Notebook on a nanobody against secondary thiamine-phosphate synthase

The nanobody covers a patch of the secondary thiamine-phosphate synthase enzyme from Gammaproteobacteria, formed by one face of a helix, a short piece of strand and a long loop. The structures and the rankings here were all computed; nobody measured binding in the laboratory.

Target sequence: MSNCYKILNISTGRPFEVCDITEQVESVVRESGVLEGTVAITSLHTTCAISVNENEERLFEDIRNFLLTIASPEGSYKHNDLHLRINIPPDEPENAHAHLIAMILGNSETVPLHDGALVLGRYQSILLLEMDGPRERTYAVQVVGVS
Starting nanobody: QVQLVESGGGLVQAGGSLRLSCAVSGRTDDIYAVGWFRQAPGKEREFVAGITWPSDRTYVADSAKGRFTISRDNAKNSVYLQMDSLKPEDTALYYCAANLRRRAWAIRDAEDYDYWGQGTQVTVSS

Backbone model:
Amino acid sequence: MSNCYKILNISTGRPFEVCDITEQVESVVRESGVLEGTVAITSLHTTCAISVNENEERLFEDIRNFLLTIASPEGSYKHNDLHLRINIPPDEPENAHAHLIAMILGNSETVPLHDGALVLGRYQSILLLEMDGPRERTYAVQVVGVS
Amino acid sequence: QVQLVESGGGLVQAGGSLRLSCAVSGRTDDIYAVGWFRQAPGKEREFVAGITWPSDRTYVADSAKGRFTISRDNAKNSVYLQMDSLKPEDTALYYCAANLRRRAWAIRDAEDYDYWGQGTQVTVSS
Repeated sequence: MSNCYKILNISTGRPFEVCDITEQVESVVRESGVLEGTVAITSLHTTCAISVNENEERLFEDIRNFLLTIASPEGSYKHNDLHLRINIPPDEPENAHAHLIAMILGNSETVPLHDGALVLGRYQSILLLEMDGPRERTYAVQVVGVS
Repeated sequence: QVQLVESGGGLVQAGGSLRLSCAVSGRTDDIYAVGWFRQAPGKEREFVAGITWPSDRTYVADSAKGRFTISRDNAKNSVYLQMDSLKPEDTALYYCAANLRRRAWAIRDAEDYDYWGQGTQVTVSS
């Protein structure tokens, strides 16, 4: 049984951004030498999600519009009452919508490995969704299995 | 960049045998699989056989099972397609291709192969 664990970094450039991280995950799988097993991909941030969906630019616009309709950045949220919160970081943003969206999407995905390859369909990509950017983000990739 | 060069094609009688070779060069570290495809005039390119780099696991199309064998020589960076019991319907231009994607569905579909050879003609006479 083998375990390969990596922390990866990505810089996001926009308040809402969909990043395809599939190639980075494939590289970790290749380095692991694992042929049969599983890969866990986990965002290490409460305002950044992991999802499997199609990498298509017009769909990304639909995803953005859909999610921001469910939890509008312009909405009224108690988390944004910064003056009523204690021990907040300097320059804490009004980002309650991003927390809610991240909770709906989830921060982790698990993908099987077979014959050293990710078990993804033709139109499936591993996506990191930034909802509170621009930021420096980290995510974990863990590969567990047999060679 | 990965380069692939096929050889070994030719004219053969039905029931005969040929061995195709694919010499693979360039940045070969990232290769996941090499596959053989064929295309007859007026038809779509179809999968014949493939072999993966991590485990040398082989895949053969149903139309070729029991007749064609794919193998690999790591020392020479070469992939071979041994074709036995050839039929006239095996007549086609045979291509080898390299796949760099680590996706489980990616072995049998030409669209998922990143680098292609120029092809070698196989003609099987009746």

Numbers run sequentially along each chain, not by an antibody numbering scheme. On the target, the helix contributes T22, E23, E26, V29 and R30, the strand L35 and E36, and the loop H114 to R122. Charge is mixed: E23, E26, E36 and D115 are acidic, while R30 and R122 are basic. In the starting nanobody, CDR1 placed D30 in a salt bridge with target R30 and Y32 against D115 and A117. CDR2 gathered around D115 through T52, S55, R57 and Y59. CDR3 ran beside the helix and loop, with R102 near E26 and R30, R103 paired with E26, A104 on V119, W105 on L120, and D109, E111 and D112 all paired with R122.

The first round carried D30E + R102Y + A104L, and the combination was predicted to strengthen binding, so it became the running best. Binder E30 now lay against target R30 without the former salt bridge. Y102 kept its place on E26 and R30 and its backbone pairing with L118, but gave up contact with A117 and G116. L104 held A104's contacts with L118 and V119, while T52 lost its contacts with D115. One likely contribution is that tyrosine removed a positive charge from beside R30, though three edits arrived together and the gain cannot be assigned to any one.

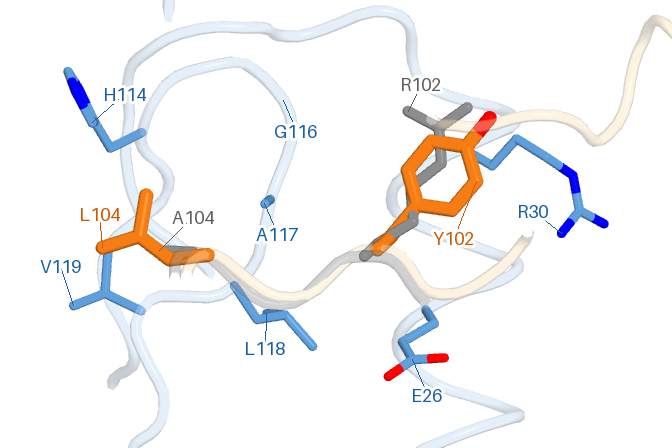
Close-up of R102Y and A104L, with the old side chains gray, the new ones orange and target residues including E26, R30, L118 and V119 blue. Dashes in these pictures mark polar contacts in a single prediction; the discussion ignores those that don't recur across predictions.

The next round tried E30D + Y102R + W105K, two of them returning to starting residues. A large loss in affinity was predicted, and the running best stayed. In that design W105 lay on G121 and R122 and hydrogen-bonded to the backbone of G121. The model gave no trustworthy placement for the new side chains. Lysine would bring positive charge toward R122, a plausible handicap, but the edits cannot be separated here.

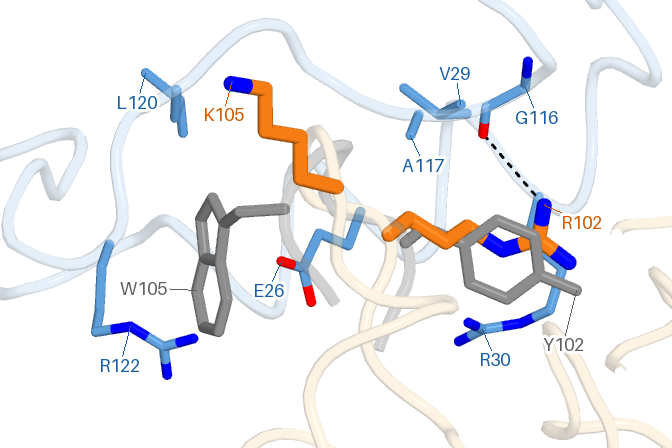
Close-up of Y102R and W105K near target residues E26, R30, L120 and R122.

Y102T was then tested alone. It was predicted to be severely damaging, and the running best was kept. Y102 had rested on E26 and R30, with its backbone paired to L118; no reliable contacts could be read for T102. Threonine is much smaller and has no aromatic ring, so it probably covers less of the helix.

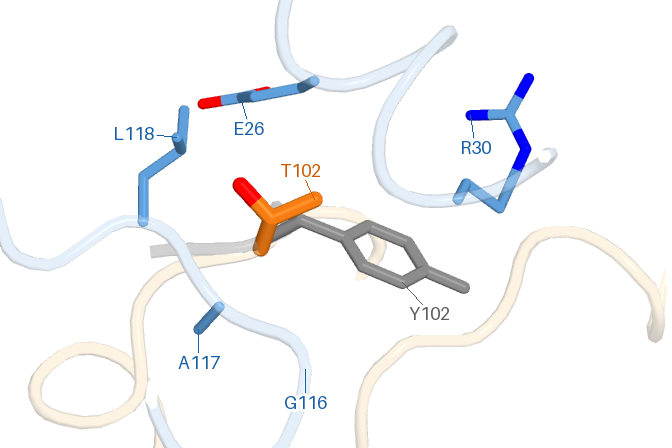
Close-up of Y102T, laid onto the earlier design's pose, with target residues E26, R30 and L118.

Another round combined E30D + Y102R + W105F. This set was expected to reduce affinity greatly and was not carried forward. Phenylalanine keeps an aromatic ring at 105 but is smaller than tryptophan and cannot hydrogen-bond through its side chain, as W105 did to the backbone of G121. That may have mattered, yet the other two edits were present as well and the new pose was unreliable.

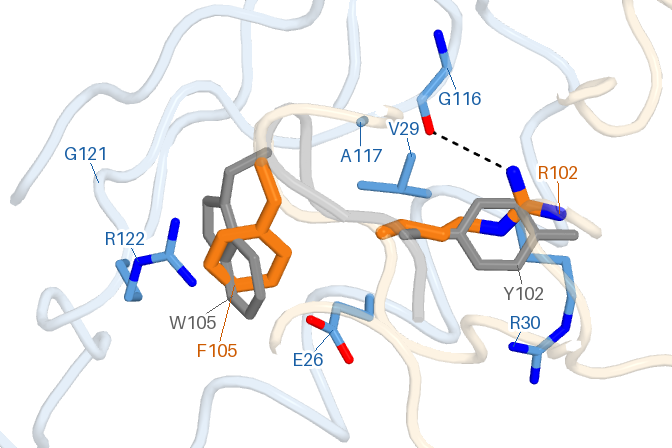
Close-up of Y102R and W105F near target residues E26, R30, G121 and R122.

Y32F + W105F + D109E came next, touching CDR1 and both ends of the CDR3 contact. The prediction was a steep loss, leaving the running best in place. Y32 had hydrogen-bonded to D115, both its side chain and its backbone, and lain on A117; D109 had held a salt bridge with R122. Phenylalanine lacks the hydroxyl that tyrosine offers, so polar contact with D115 would probably suffer. D109E preserved the charge, and its own effect is unknown.

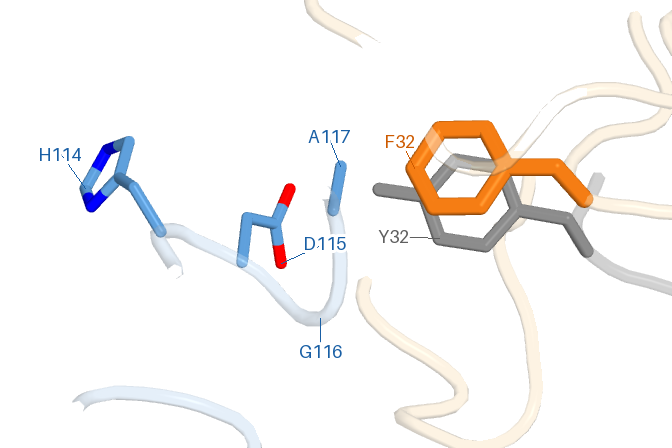
Close-up of Y32F with target residues H114, D115 and A117.

E30D was next examined by itself. Binding was predicted to weaken, by a plain rather than a large margin, and E30 stayed in the running best. E30 had lain against target R30. Aspartate carries the same charge on a shorter side chain, so reach may be the difference, but without a dependable pose for D30 this remains a guess.

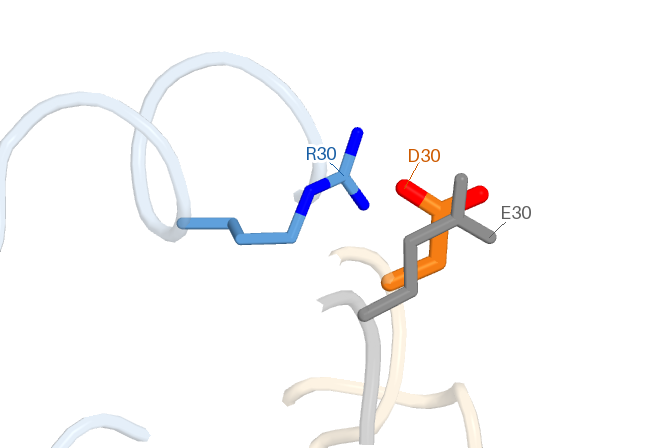
Close-up of E30D beside target residue R30.

The following round paired Y32M + R57E. A heavy predicted loss followed, and neither edit was retained. R57 had formed salt bridges with the target's E36 and D115, so glutamate would set negative charge against negative charge. Methionine, meanwhile, has neither ring nor hydroxyl to replace Y32. Both changes look unfavorable chemically, but their shares cannot be divided.

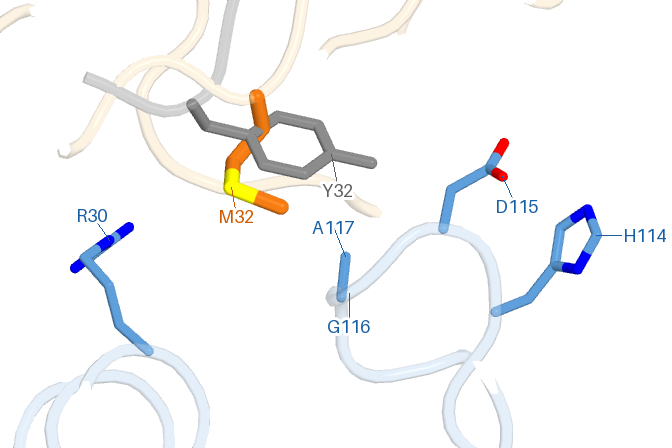
Close-up of Y32M with target residues R30, D115 and A117.

W53L, in CDR2, was a single edit. It was predicted to be advantageous and became the running best. Neither W53 nor L53 made a lasting contact with the target, so the gain has no direct explanation at the interface. Nearby, T52 regained its hydrogen bond and packing with D115, which may be part of the answer.

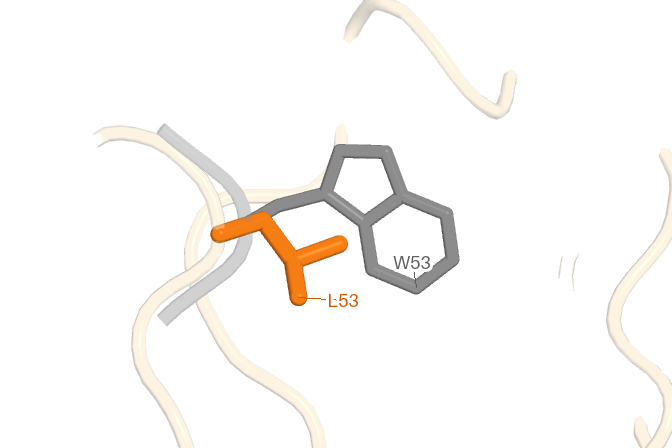
Close-up of W53L, where no target residue is close enough to be drawn.

Y102R was now tried alone. A plain loss was predicted, and Y102 remained in the running best. This time the pose could be read: R102 still lay on E26 and R30, kept the backbone pairing with L118, and added a hydrogen bond to the backbone of G116. Counting contacts would not foretell a loss. The likeliest reason is the return of positive charge beside R30.

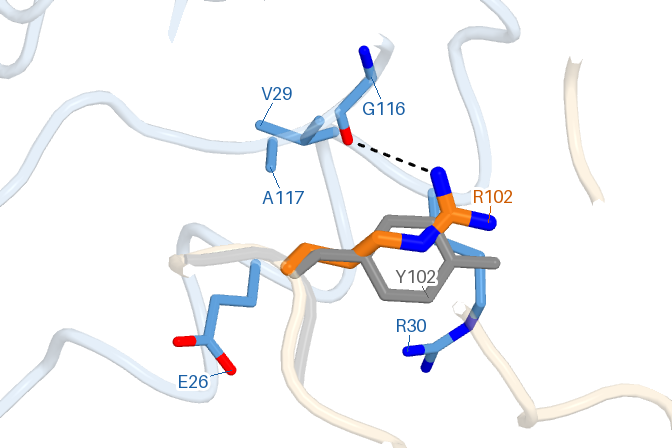
Close-up of Y102R among target residues E26, R30, G116 and A117.

W105L followed as a lone edit. Affinity was expected to fall sharply, so W105 stayed. In this running best, W105 no longer showed a lasting contact with the target, and L105 had no trustworthy pose. The contacts therefore do not explain the result; all that can be said is that leucine is smaller and not aromatic.

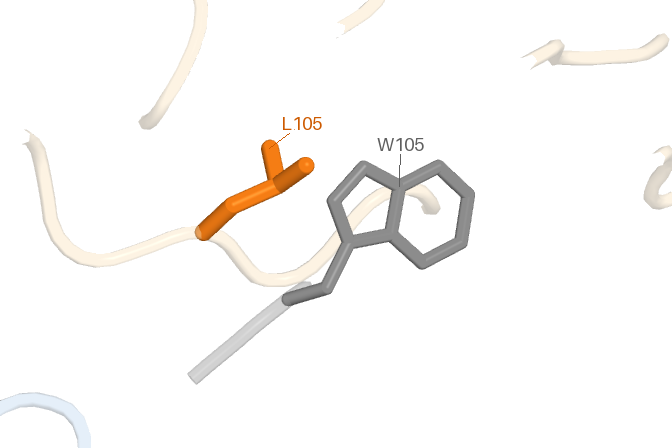
Close-up of W105L, laid onto the earlier design's pose, where no target residue is close enough to be drawn.

E30D + Y32I + A106I made up the next round. Together they were predicted to be severely damaging, and the running best was unchanged. E30 had only a marginal contact with R30 by then, and A106 had none, whereas Y32 held D115 and A117. Isoleucine cannot hydrogen-bond through its side chain, so losing Y32 may have weighed most, although this round cannot prove it.

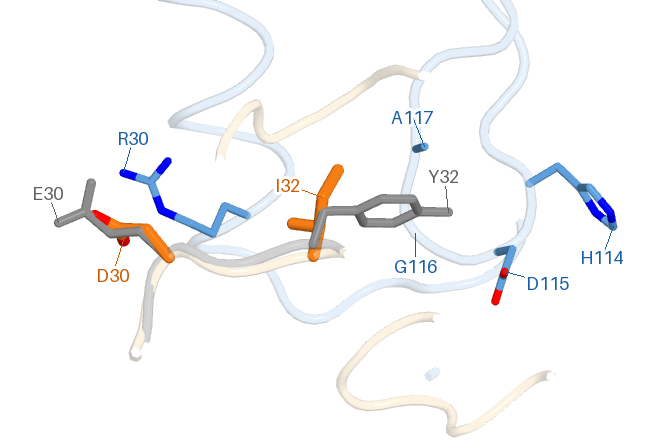
Close-up of Y32I and E30D, laid onto the earlier design's pose, with target residues R30, D115 and A117.

Next came S55N + Y102V. The pair was expected to reduce affinity by a wide margin, and both original residues were kept. S55 had hydrogen-bonded to D115, and Y102 had covered E26 and R30. Valine is small and has no aromatic ring, which could leave that part of the helix poorly covered; what asparagine did at 55 stayed unresolved.

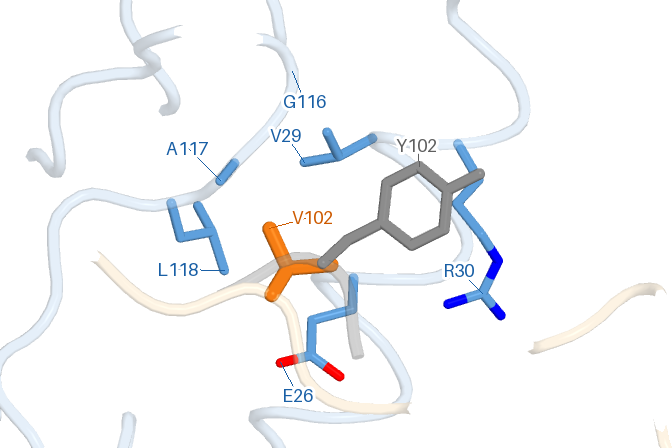
Close-up of Y102V near target residues E26, R30, A117 and L118.

Y32H was tested alone. It brought a large predicted loss, and the running best held. Histidine is polar and aromatic, but its ring is smaller and lacks tyrosine's hydroxyl. It probably could not reproduce the combined grip on D115 and A117, though no firm contacts were available for H32.

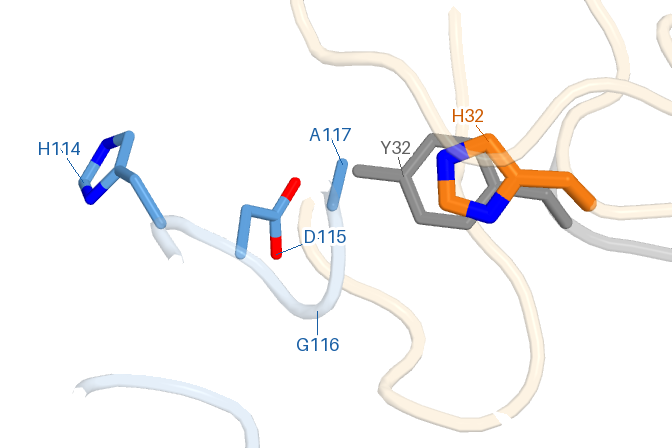
Close-up of Y32H with target residues H114, D115 and A117.

Y102E, again a single edit, put an acid between E26 and R30. Binding was predicted to weaken greatly, and Y102 remained. Glutamate might have been drawn to R30, but it would also sit near acidic E26, and it lacks the aromatic surface of tyrosine. Repulsion from E26 is a reasonable inference, not something the unreliable pose shows.

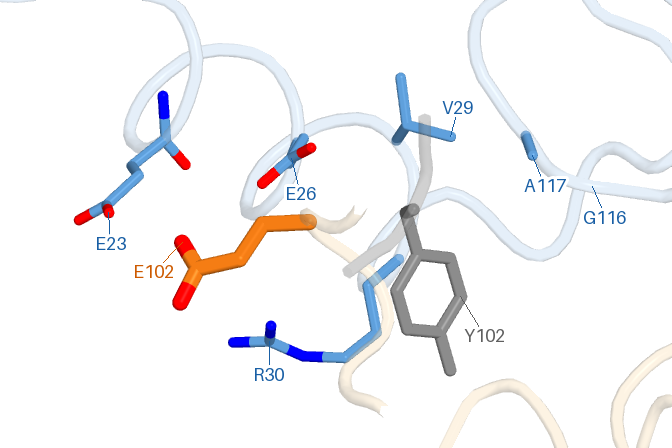
Close-up of Y102E, laid onto the earlier design's pose, with target residues E23, E26 and R30.

Y32N was also made alone. It was predicted to be strongly damaging, leaving the running best as it was. Asparagine can hydrogen-bond, so polarity alone does not seem sufficient here; the missing aromatic ring is the probable shortfall against A117.

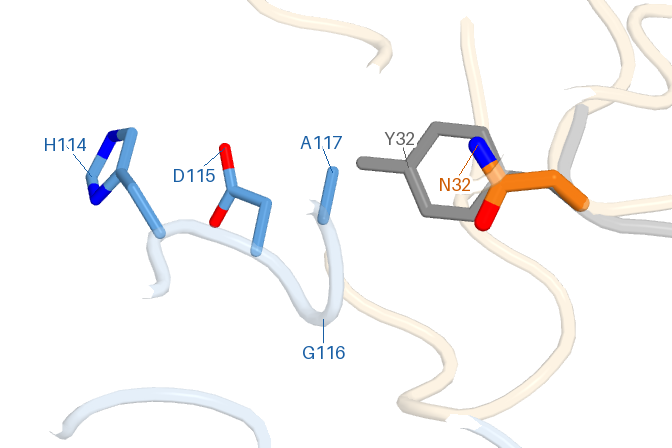
Close-up of Y32N with target residues H114, D115 and A117.

Y102R + R103K changed two neighbors in CDR3. The computed loss was large, and neither was adopted. R102 still lay on E26 and R30, and its backbone gained a hydrogen bond to E26. K103, however, lost R103's salt bridge with E26 and turned to T22, L120 and the backbone of Q124. Since Y102R alone had cost less against the same running best, R103K probably added to the damage.

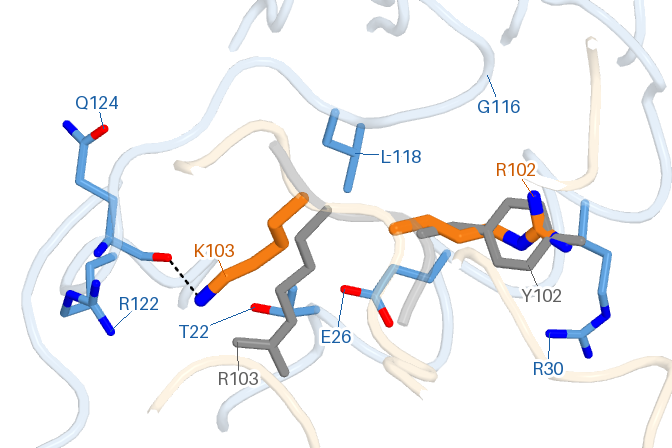
Close-up of R103K and Y102R near target residues T22, E26, R30 and Q124.

D112G + Y113F was the next round. It was predicted to strengthen binding, and both edits entered the running best. D112 gave up its salt bridge with R122, and G112 touched nothing; position 113 made no lasting contact before or after. Y102 gained a backbone hydrogen bond to E26, while Y32 kept its bond to the backbone of D115 but lost the one to D115's side chain. D109 and E111 still paired with R122, so a third acid may have been dispensable. The contacts do not fully account for the gain, nor show which edit supplied it.

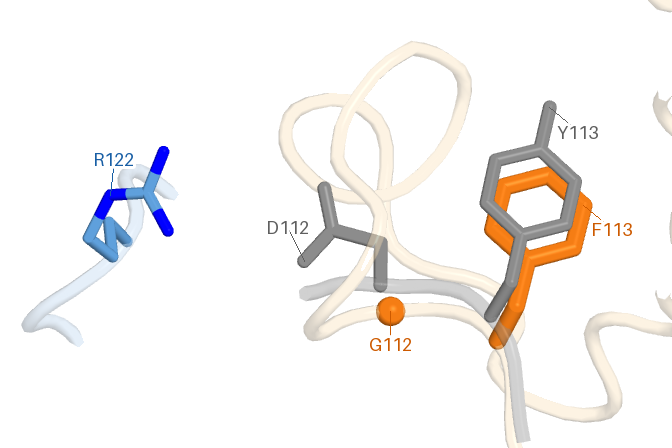
Close-up of D112G and Y113F near target residue R122.

That was the last round, and its design is the overall best, with a large predicted gain over the start. Its modelled interface deserves only moderate confidence.

Final nanobody: QVQLVESGGGLVQAGGSLRLSCAVSGRTDEIYAVGWFRQAPGKEREFVAGITLPSDRTYVADSAKGRFTISRDNAKNSVYLQMDSLKPEDTALYYCAANLRYRLWAIRDAEGFDYWGQGTQVTVSS

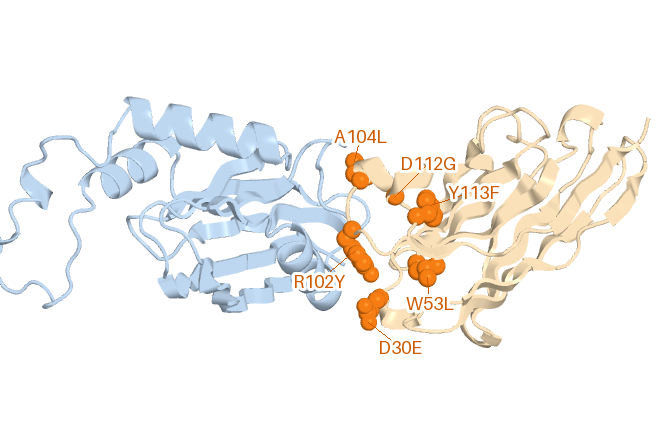
The whole final complex, with the target pale blue, the binder pale orange and side chains that differ from the start shown as orange spheres.

Taken together, the predictions favor a binder that reads this patch by charge and aromatic surface. At 102, against E26 and R30, they favor tyrosine: arginine was worse, threonine and glutamate far worse, and valine failed in company with S55N. At 32, facing D115 and A117, they favor tyrosine's ring and hydroxyl together; histidine and asparagine each fell far short alone. Position 30 favors glutamate over aspartate beside R30. Position 103 favors arginine to pair with E26, though lysine was tried only alongside Y102R. Tryptophan is favored at 105, for reasons the contacts leave unclear. Around D115, the polar T52, S55 and Y59 and the basic R57 suit an acidic spot, and an acid at 57 is best avoided, with the caution that R57E was never tested alone. D109 and E111 answer R122, where a third acid at 112 seems unnecessary. Leucine at 53 is favored without touching the target, a reminder that a useful edit need not sit at the contact itself.